# Designing a minibinder for a Eubacteriales protein kinase domain-containing protein

The target was a protein kinase domain-containing protein from Eubacteriales, possibly a single domain of it.

Target sequence: MNVIKDVNYDGINYNLREGMYRYIGSGSGRRVFDLENGYVVKVAKNRKGIAQNQVEYEIALADQTNLFAKIPNASMDYRFLIMEKAERMRNFSYIFMYFNVRNYRELFYLEPIRYNLYKYNLIPKDLARITSWGIINGRPVIIDYGFTYSVRRRYYSFF

Starting binder sequence: MTIEEKIELVKEMSKKLARPFYELDAQVDALEDKVEELEEKLKKGDKEAKERIEFLKEQIDFIEKNLIDPLDKVNDGLDEILEDLEEEAKQ

A model of the two together, with the target as the first chain:
Amino acid sequence: MNVIKDVNYDGINYNLREGMYRYIGSGSGRRVFDLENGYVVKVAKNRKGIAQNQVEYEIALADQTNLFAKIPNASMDYRFLIMEKAERMRNFSYIFMYFNVRNYRELFYLEPIRYNLYKYNLIPKDLARITSWGIINGRPVIIDYGFTYSVRRRYYSFF
Amino acid sequence: MTIEEKIELVKEMSKKLARPFYELDAQVDALEDKVEELEEKLKKGDKEAKERIEFLKEQIDFIEKNLIDPLDKVNDGLDEILEDLEEEAKQ
Repeated sequence: MNVIKDVNYDGINYNLREGMYRYIGSGSGRRVFDLENGYVVKVAKNRKGIAQNQVEYEIALADQTNLFAKIPNASMDYRFLIMEKAERMRNFSYIFMYFNVRNYRELFYLEPIRYNLYKYNLIPKDLARITSWGIINGRPVIIDYGFTYSVRRRYYSFF
Repeated sequence: MTIEEKIELVKEMSKKLARPFYELDAQVDALEDKVEELEEKLKKGDKEAKERIEFLKEQIDFIEKNLIDPLDKVNDGLDEILEDLEEEAKQ
């Protein structure tokens, strides 16, 4: 049994309050911390973050490709989400080389990418940010995929 | 300091930001919950709720713009320094 199967979220919350995990970054709904075991925890700040954690967990459960960083666990209230830690990318050059495209427009027109955009209601503009991508074992993966059109419409209506 | 010692220092500085973010996020969330309660009262005709809502939103804005956003910028700088140090250590 690995630790990710039986996650102690009360223990993670205690360690967060004690400053035991390195803060990696945030958006309007979540903060991300390094668990230092090959995974990160995404901690919802508010209802927007809970919605994004739930969407990411649902996509990760349904996904049968290697396009998305895997999510082995989430708390029952979706306040906490455990995701594979990816290496940071600085620019899109490696992604374009990996997928054999010249730019992000060609990338998002590739059938496997385009299929997932429509299947999961993902917003291409947000996936055109390099911070939405990382590298796991040499492979580009999407690491920020909770900001769908439905989440944006429900919680970010004045965008 | 060695490169490795600099890496550990930056990691420890980044860990110190976790507690402030946790506490500030909790305060903003509590204020947003109170705003939601007052918005329901306003819909039911409690017109005095409007000024209380505006006051709480000003407090949320103050926390986000003057406390959270500057700390996020500090962390962005720490992350950039950490990435550069880790790349240098690989040579």

All structures here were computed, and the effect of each mutation was judged from a model's prediction of the interface rather than from measurement.

## Variant 1: F21E and L82E

The first variant combined F21E in the binder's first helix with L82E in its second, and it was predicted to diminish binding. Both mutations exchanged a hydrophobic side chain for a negative charge. Neither this variant nor the starting design could be placed on the target with confidence, so there were no reliable contacts to explain the result, and the two effects could not be separated. The starting design remained the template, the best design so far and the basis for the next variant.

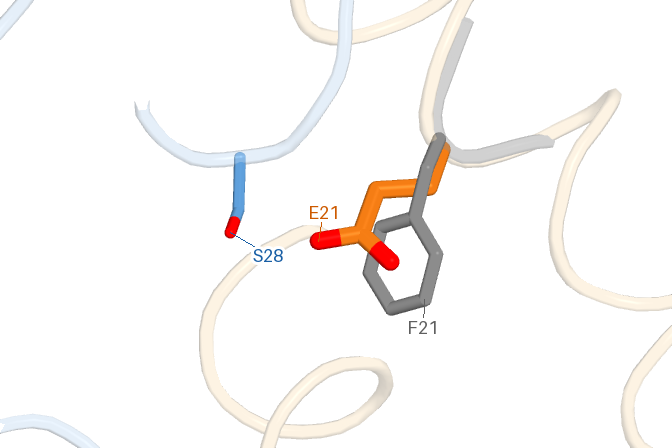
F21E near target Ser28, with the old binder laid onto the new pose, the old side chain in gray, the new one in orange and the target in blue. Here and below, any dashes link polar atoms that lie close in one sampled model; the discussion ignores those that don't recur across predictions.

## Variant 2: K15Q

K15Q, in the first helix, also came out behind in the prediction. Glutamine kept a long polar side chain but gave up the positive charge of the binder's Lys15. The binding mode was still uncertain, so the decline could not be traced to an interaction. Lysine was retained.

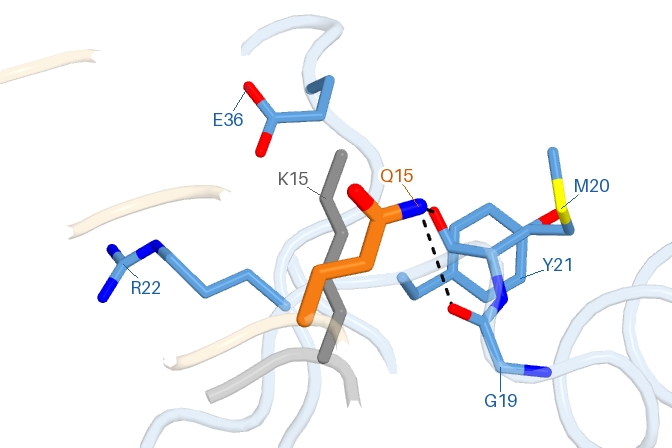
K15Q shown with target Gly19, Met20, Tyr21, Arg22 and Glu36.

## Variant 3: E32P

Placing proline in the first helix with E32P was predicted to be damaging. Proline has no backbone amide hydrogen and tends to bend or break a helix, and the mutation also removed a negative charge. Either could have mattered, but without a dependable pose both remained conjecture. The template was unchanged.

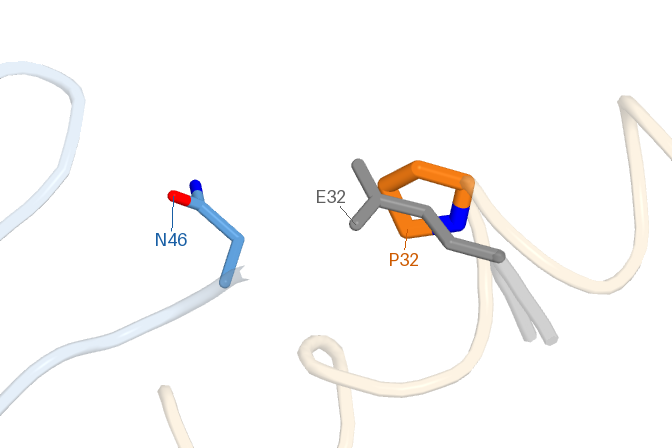
E32P shown with target Asn46.

## Variant 4: D33N

D33N, at the next position along the first helix, was predicted to improve binding. The binder now took up a defined position on the target, with its Asn33 just grazing target Arg47. Such a faint contact did not explain the gain, particularly since an aspartate would ordinarily seem a good partner for arginine. This variant became the template.

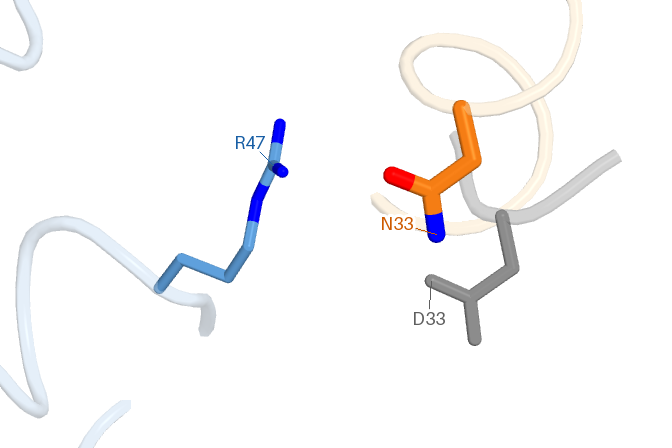
D33N shown with target Arg47.

## Variant 5: Y22F

Y22F, also in the first helix, came out ahead in the prediction. The binder's Tyr22 had rested against target Arg17 and formed a hydrogen bond with target Asn13. Phe22 gave up that bond but stayed against Arg17.

The ring therefore appeared to be the useful part of the residue, as an aromatic face can lie along an arginine side chain. A hydrogen bond need not be a net benefit, because its partners must first give up bonds to water. Phe22 was carried forward.

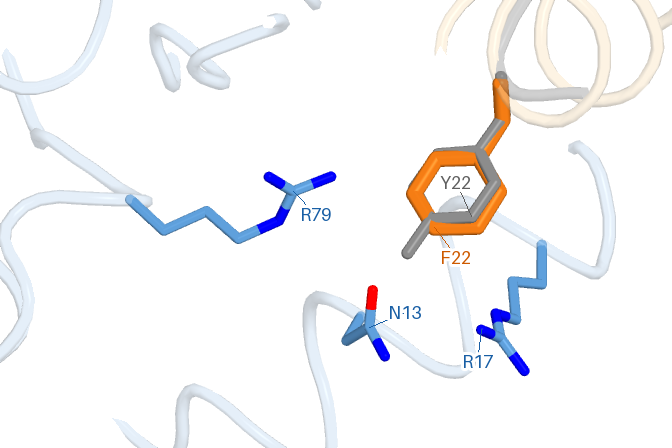
Y22F shown with target Asn13, Arg17 and Arg79.

## Variant 6: D25E

Lengthening an acidic side chain in the first helix with D25E was predicted to impair binding severely. The binder's Asp25 had nestled against target Arg31 and Lys45 and formed a salt bridge with Arg31. With Glu25, the model could no longer settle on a binding mode.

The charge was unchanged, which suggested that its exact placement mattered: an extra methylene may have put the carboxylate in a poor position relative to the two basic residues. The template kept Asp25.

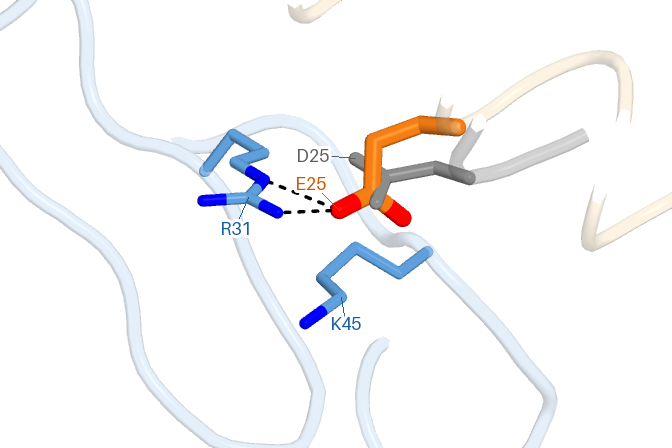
D25E shown with target Arg31 and Lys45.

## Variant 7: N75A

N75A, in the second helix, was predicted to be tolerated, with essentially no change. The binder's Asn75 had lain against target Tyr23, and the smaller Ala75 did the same. Elsewhere, binder Ser14 lost its hydrogen bond to the backbone of Tyr23. Apparently neither that bond nor the amide at position 75 was essential. With nothing gained, the mutation was not adopted.

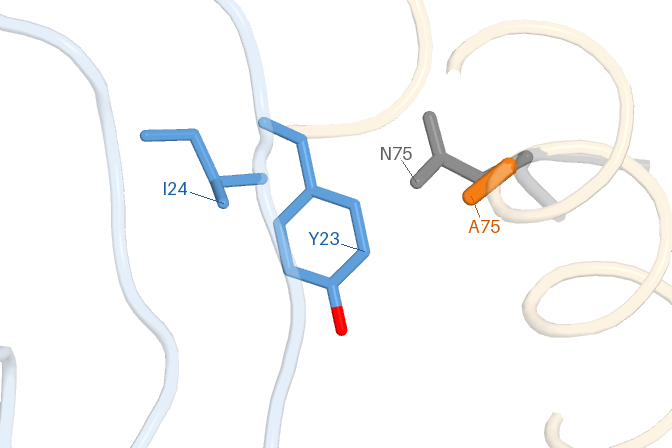
N75A shown with target Tyr23 and Ile24.

## Variant 8: E54K

The charge reversal E54K, in the second helix, scored about level with the template. Neither glutamate nor lysine made a lasting contact with the target from this position, which probably explained why so large a chemical change had so little effect. Glu54 stayed.

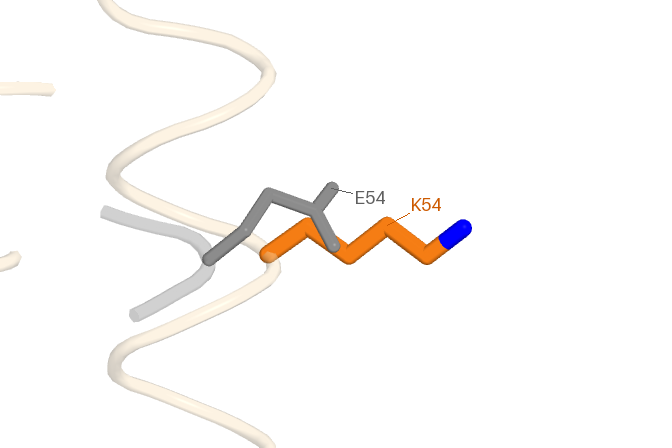
E54K, with no target residue close enough to be drawn.

## Variant 9: F21Y

F21Y added a hydroxyl to a ring in the first helix and was predicted to diminish binding sharply. The binder's Phe21 had packed against target Tyr23 and Arg31, whereas the tyrosine variant had no reliable pose.

One plausible reading was that the site could not accommodate a polar group, which would also fit the earlier decline when Glu21 was tried alongside L82E. Neighboring position 22 had likewise favored phenylalanine over tyrosine, though by a smaller margin. Phe21 was kept.

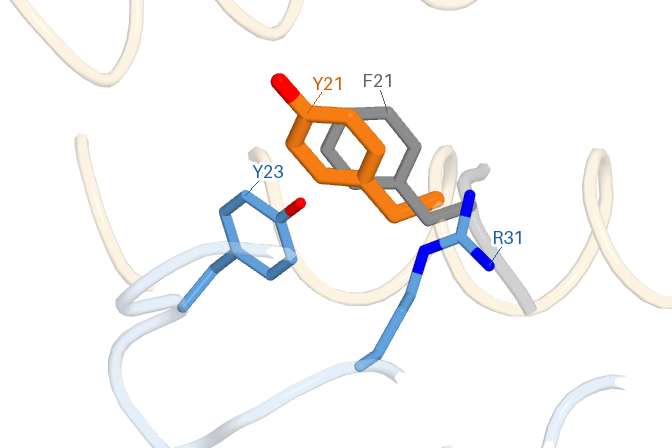
F21Y shown with target Tyr23 and Arg31.

## Variant 10: D79N and E83I

Together, D79N and E83I in the second helix were predicted to boost binding. The binder's Asp79 had formed a salt bridge with target Arg22. Asn79 instead hydrogen-bonded to Arg22 and to the backbone of target Ile24. Binder Glu83 had lain against target Arg88 and paired with both it and Arg90, while Ile83 only brushed Arg90.

Nearby binder residues adjusted. Glu80 and Asp84 formed salt bridges with Arg90, and Asn75 bonded to the Ile24 backbone, although the bond from Ser14 to the target's Tyr23 backbone was lost. An amide can donate as well as accept hydrogen bonds, which may have suited the edge of the target strand, while other acids took over at Arg90. Neither mutation was tested alone, so the gain belonged to the pair, and both entered the template.

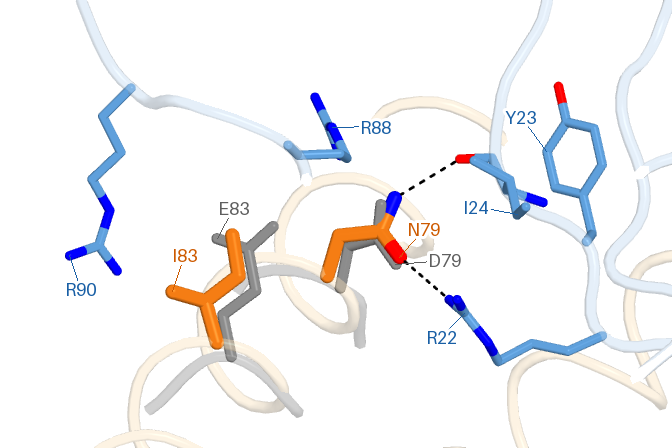
D79N and E83I shown with target Arg22, Tyr23, Ile24, Arg88 and Arg90.

## Variant 11: D25Q and N75M

Combining D25Q in the first helix with N75M in the second left predicted binding about the same. Binder Gln25 replaced the aspartate's salt bridge with hydrogen bonds to target Arg31 and the backbone of target Lys45. Met75 stayed against target Tyr23 but lacked the asparagine's bond to the Ile24 backbone.

The binder also shifted. Its Asp29 and Asp72 gained salt bridges with target Arg79 and Lys45, respectively, and its Asp76 bonded to Tyr23. Meanwhile, binder Lys11 and Ser14 left target Arg22, and Lys15 left target Met20.

Glutamine is about as long as glutamate, so length alone was unlikely to explain the earlier D25E result. The amide's ability to donate a hydrogen bond may have helped, or Met75 may have offset a cost. Neither mutation was carried forward.

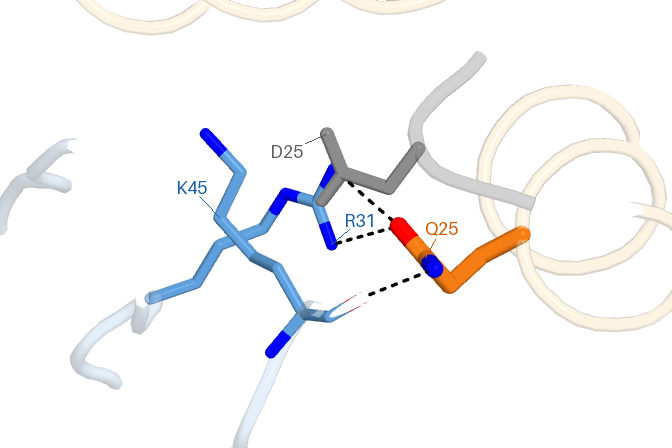
D25Q shown with target Arg31 and Lys45.

## Variant 12: E23Q

E23Q, in the first helix, was predicted to be neutral. The binder's Glu23 had formed a salt bridge with target Arg17, and Gln23 made no persistent contact in its place. That ion pair evidently contributed little, perhaps because water competed well for both partners. The template retained Glu23.

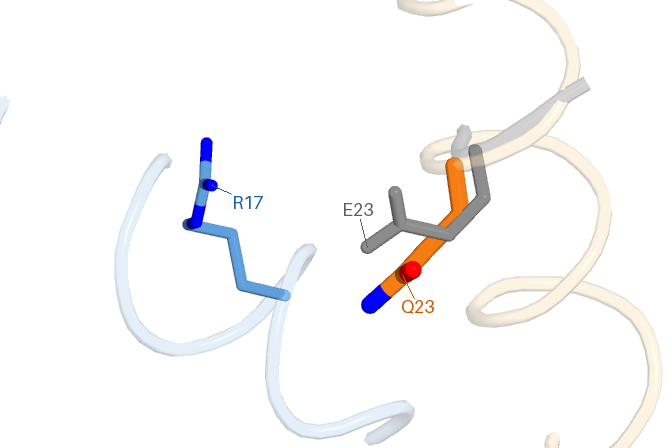
E23Q shown with target Arg17.

## Variant 13: D72T

D72T, in the second helix, scored below the template. The binder's Asp72 had made a hydrogen bond to target Tyr23 and a salt bridge to target Arg31, and the uncharged Thr72 kept neither. The carboxylate probably helped secure the second helix to the same patch that Phe21 contacted from the first. Threonine's branched side chain is also less than ideal in a helix. Asp72 was preserved.

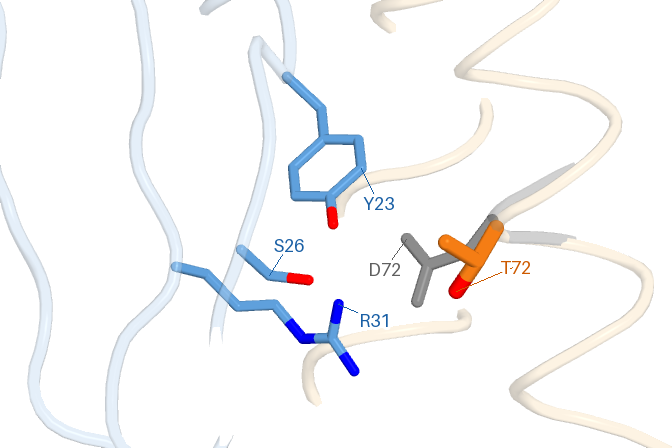
D72T shown with target Tyr23, Ser26 and Arg31.

## Variant 14: E80K

Reversing a charge in the second helix with E80K was predicted to impair binding. The binder's Glu80 had paired with target Arg90, but Lys80 found no stable partner. Binder Asp84 also lost its salt bridge to Arg90, and Asn75 its bond to the target's Ile24 backbone, although Ser14 regained its bond to the Tyr23 backbone.

Unlike position 54, this position faced a basic part of the target, so lysine likely replaced attraction with repulsion. The mutation was discarded.

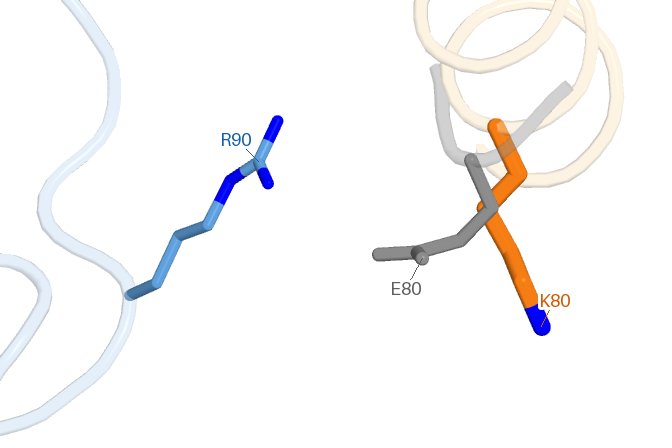
E80K shown with target Arg90.

## Variant 15: A26D

A26D, in the first helix, was predicted to be strongly advantageous. The binder's Ala26 had made no consistent contact, whereas Asp26 formed a salt bridge with target Arg17. The binder shifted, bringing its Phe21 against target Phe33, its Asp29 into a salt bridge with target Arg79, and its Glu32 against target Asn46. Binder Lys11 and Ser14 moved off target Arg22, and Lys15 off Met20.

Asp26 sat one helical turn from Phe22, so Arg17 now met both a ring and a carboxylate. Given that the Glu23 bridge to the same arginine had been dispensable, the gain probably reflected where the new charge sat and how the helix settled around it. The mutation was kept.

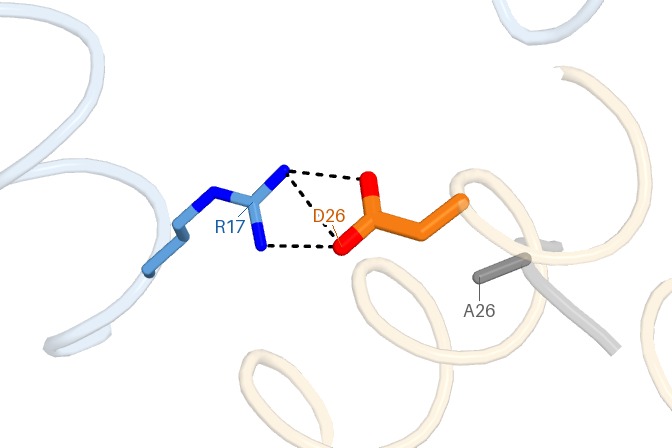
A26D shown with target Arg17.

## The final design

The A26D variant was the best overall. It carried Y22F, A26D, D33N, D79N and E83I, had a confidently modelled interface, and was predicted to bind far better than the starting design.

Final binder sequence: MTIEEKIELVKEMSKKLARPFFELDDQVDALENKVEELEEKLKKGDKEAKERIEFLKEQIDFIEKNLIDPLDKVNDGLNEILIDLEEEAKQ

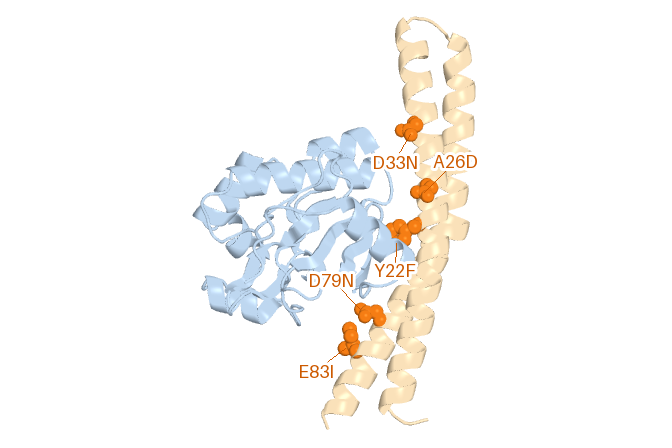
The whole final complex, with the target in pale blue, the binder in pale orange and the side chains that differ from the start as orange spheres.

## What the target wanted from a binder

The predictions favored a small aromatic core surrounded by well-placed acids. In the final model, binder Phe21 packed against target Arg31 and Phe33, and binder Phe22 against target Leu16, Arg17 and Phe33. Phenylalanine was preferred to tyrosine at both positions, especially at 21.

Around this core, the best-supported acids were binder Asp25 at target Arg31 and Lys45, Asp26 at Arg17, Asp72 at Arg31 and Lys45, and Glu80, which finally paired with Arg88. Binder Asp29, Glu32 and Glu36 gathered around target Arg47, while Glu64, Asp69 and Glu86 met target Lys48, Lys45 and Arg22, respectively, though the value of these salt bridges was not isolated.

More negative charge was not always preferred. The predictions favored neutral Asn33, which ended up hydrogen-bonded to target Arg47, and the combination of Ile83 with Asn79, whose amide reached the target's Ile24 backbone. Binder positions 23, 54 and 75 tolerated the single mutations tried.

The predictions argued most strongly against tyrosine at binder position 21 and glutamate at 25. They also disfavored glutamine at 15, proline at 32, threonine at 72, lysine at 80, and glutamates at 21 and 82 together.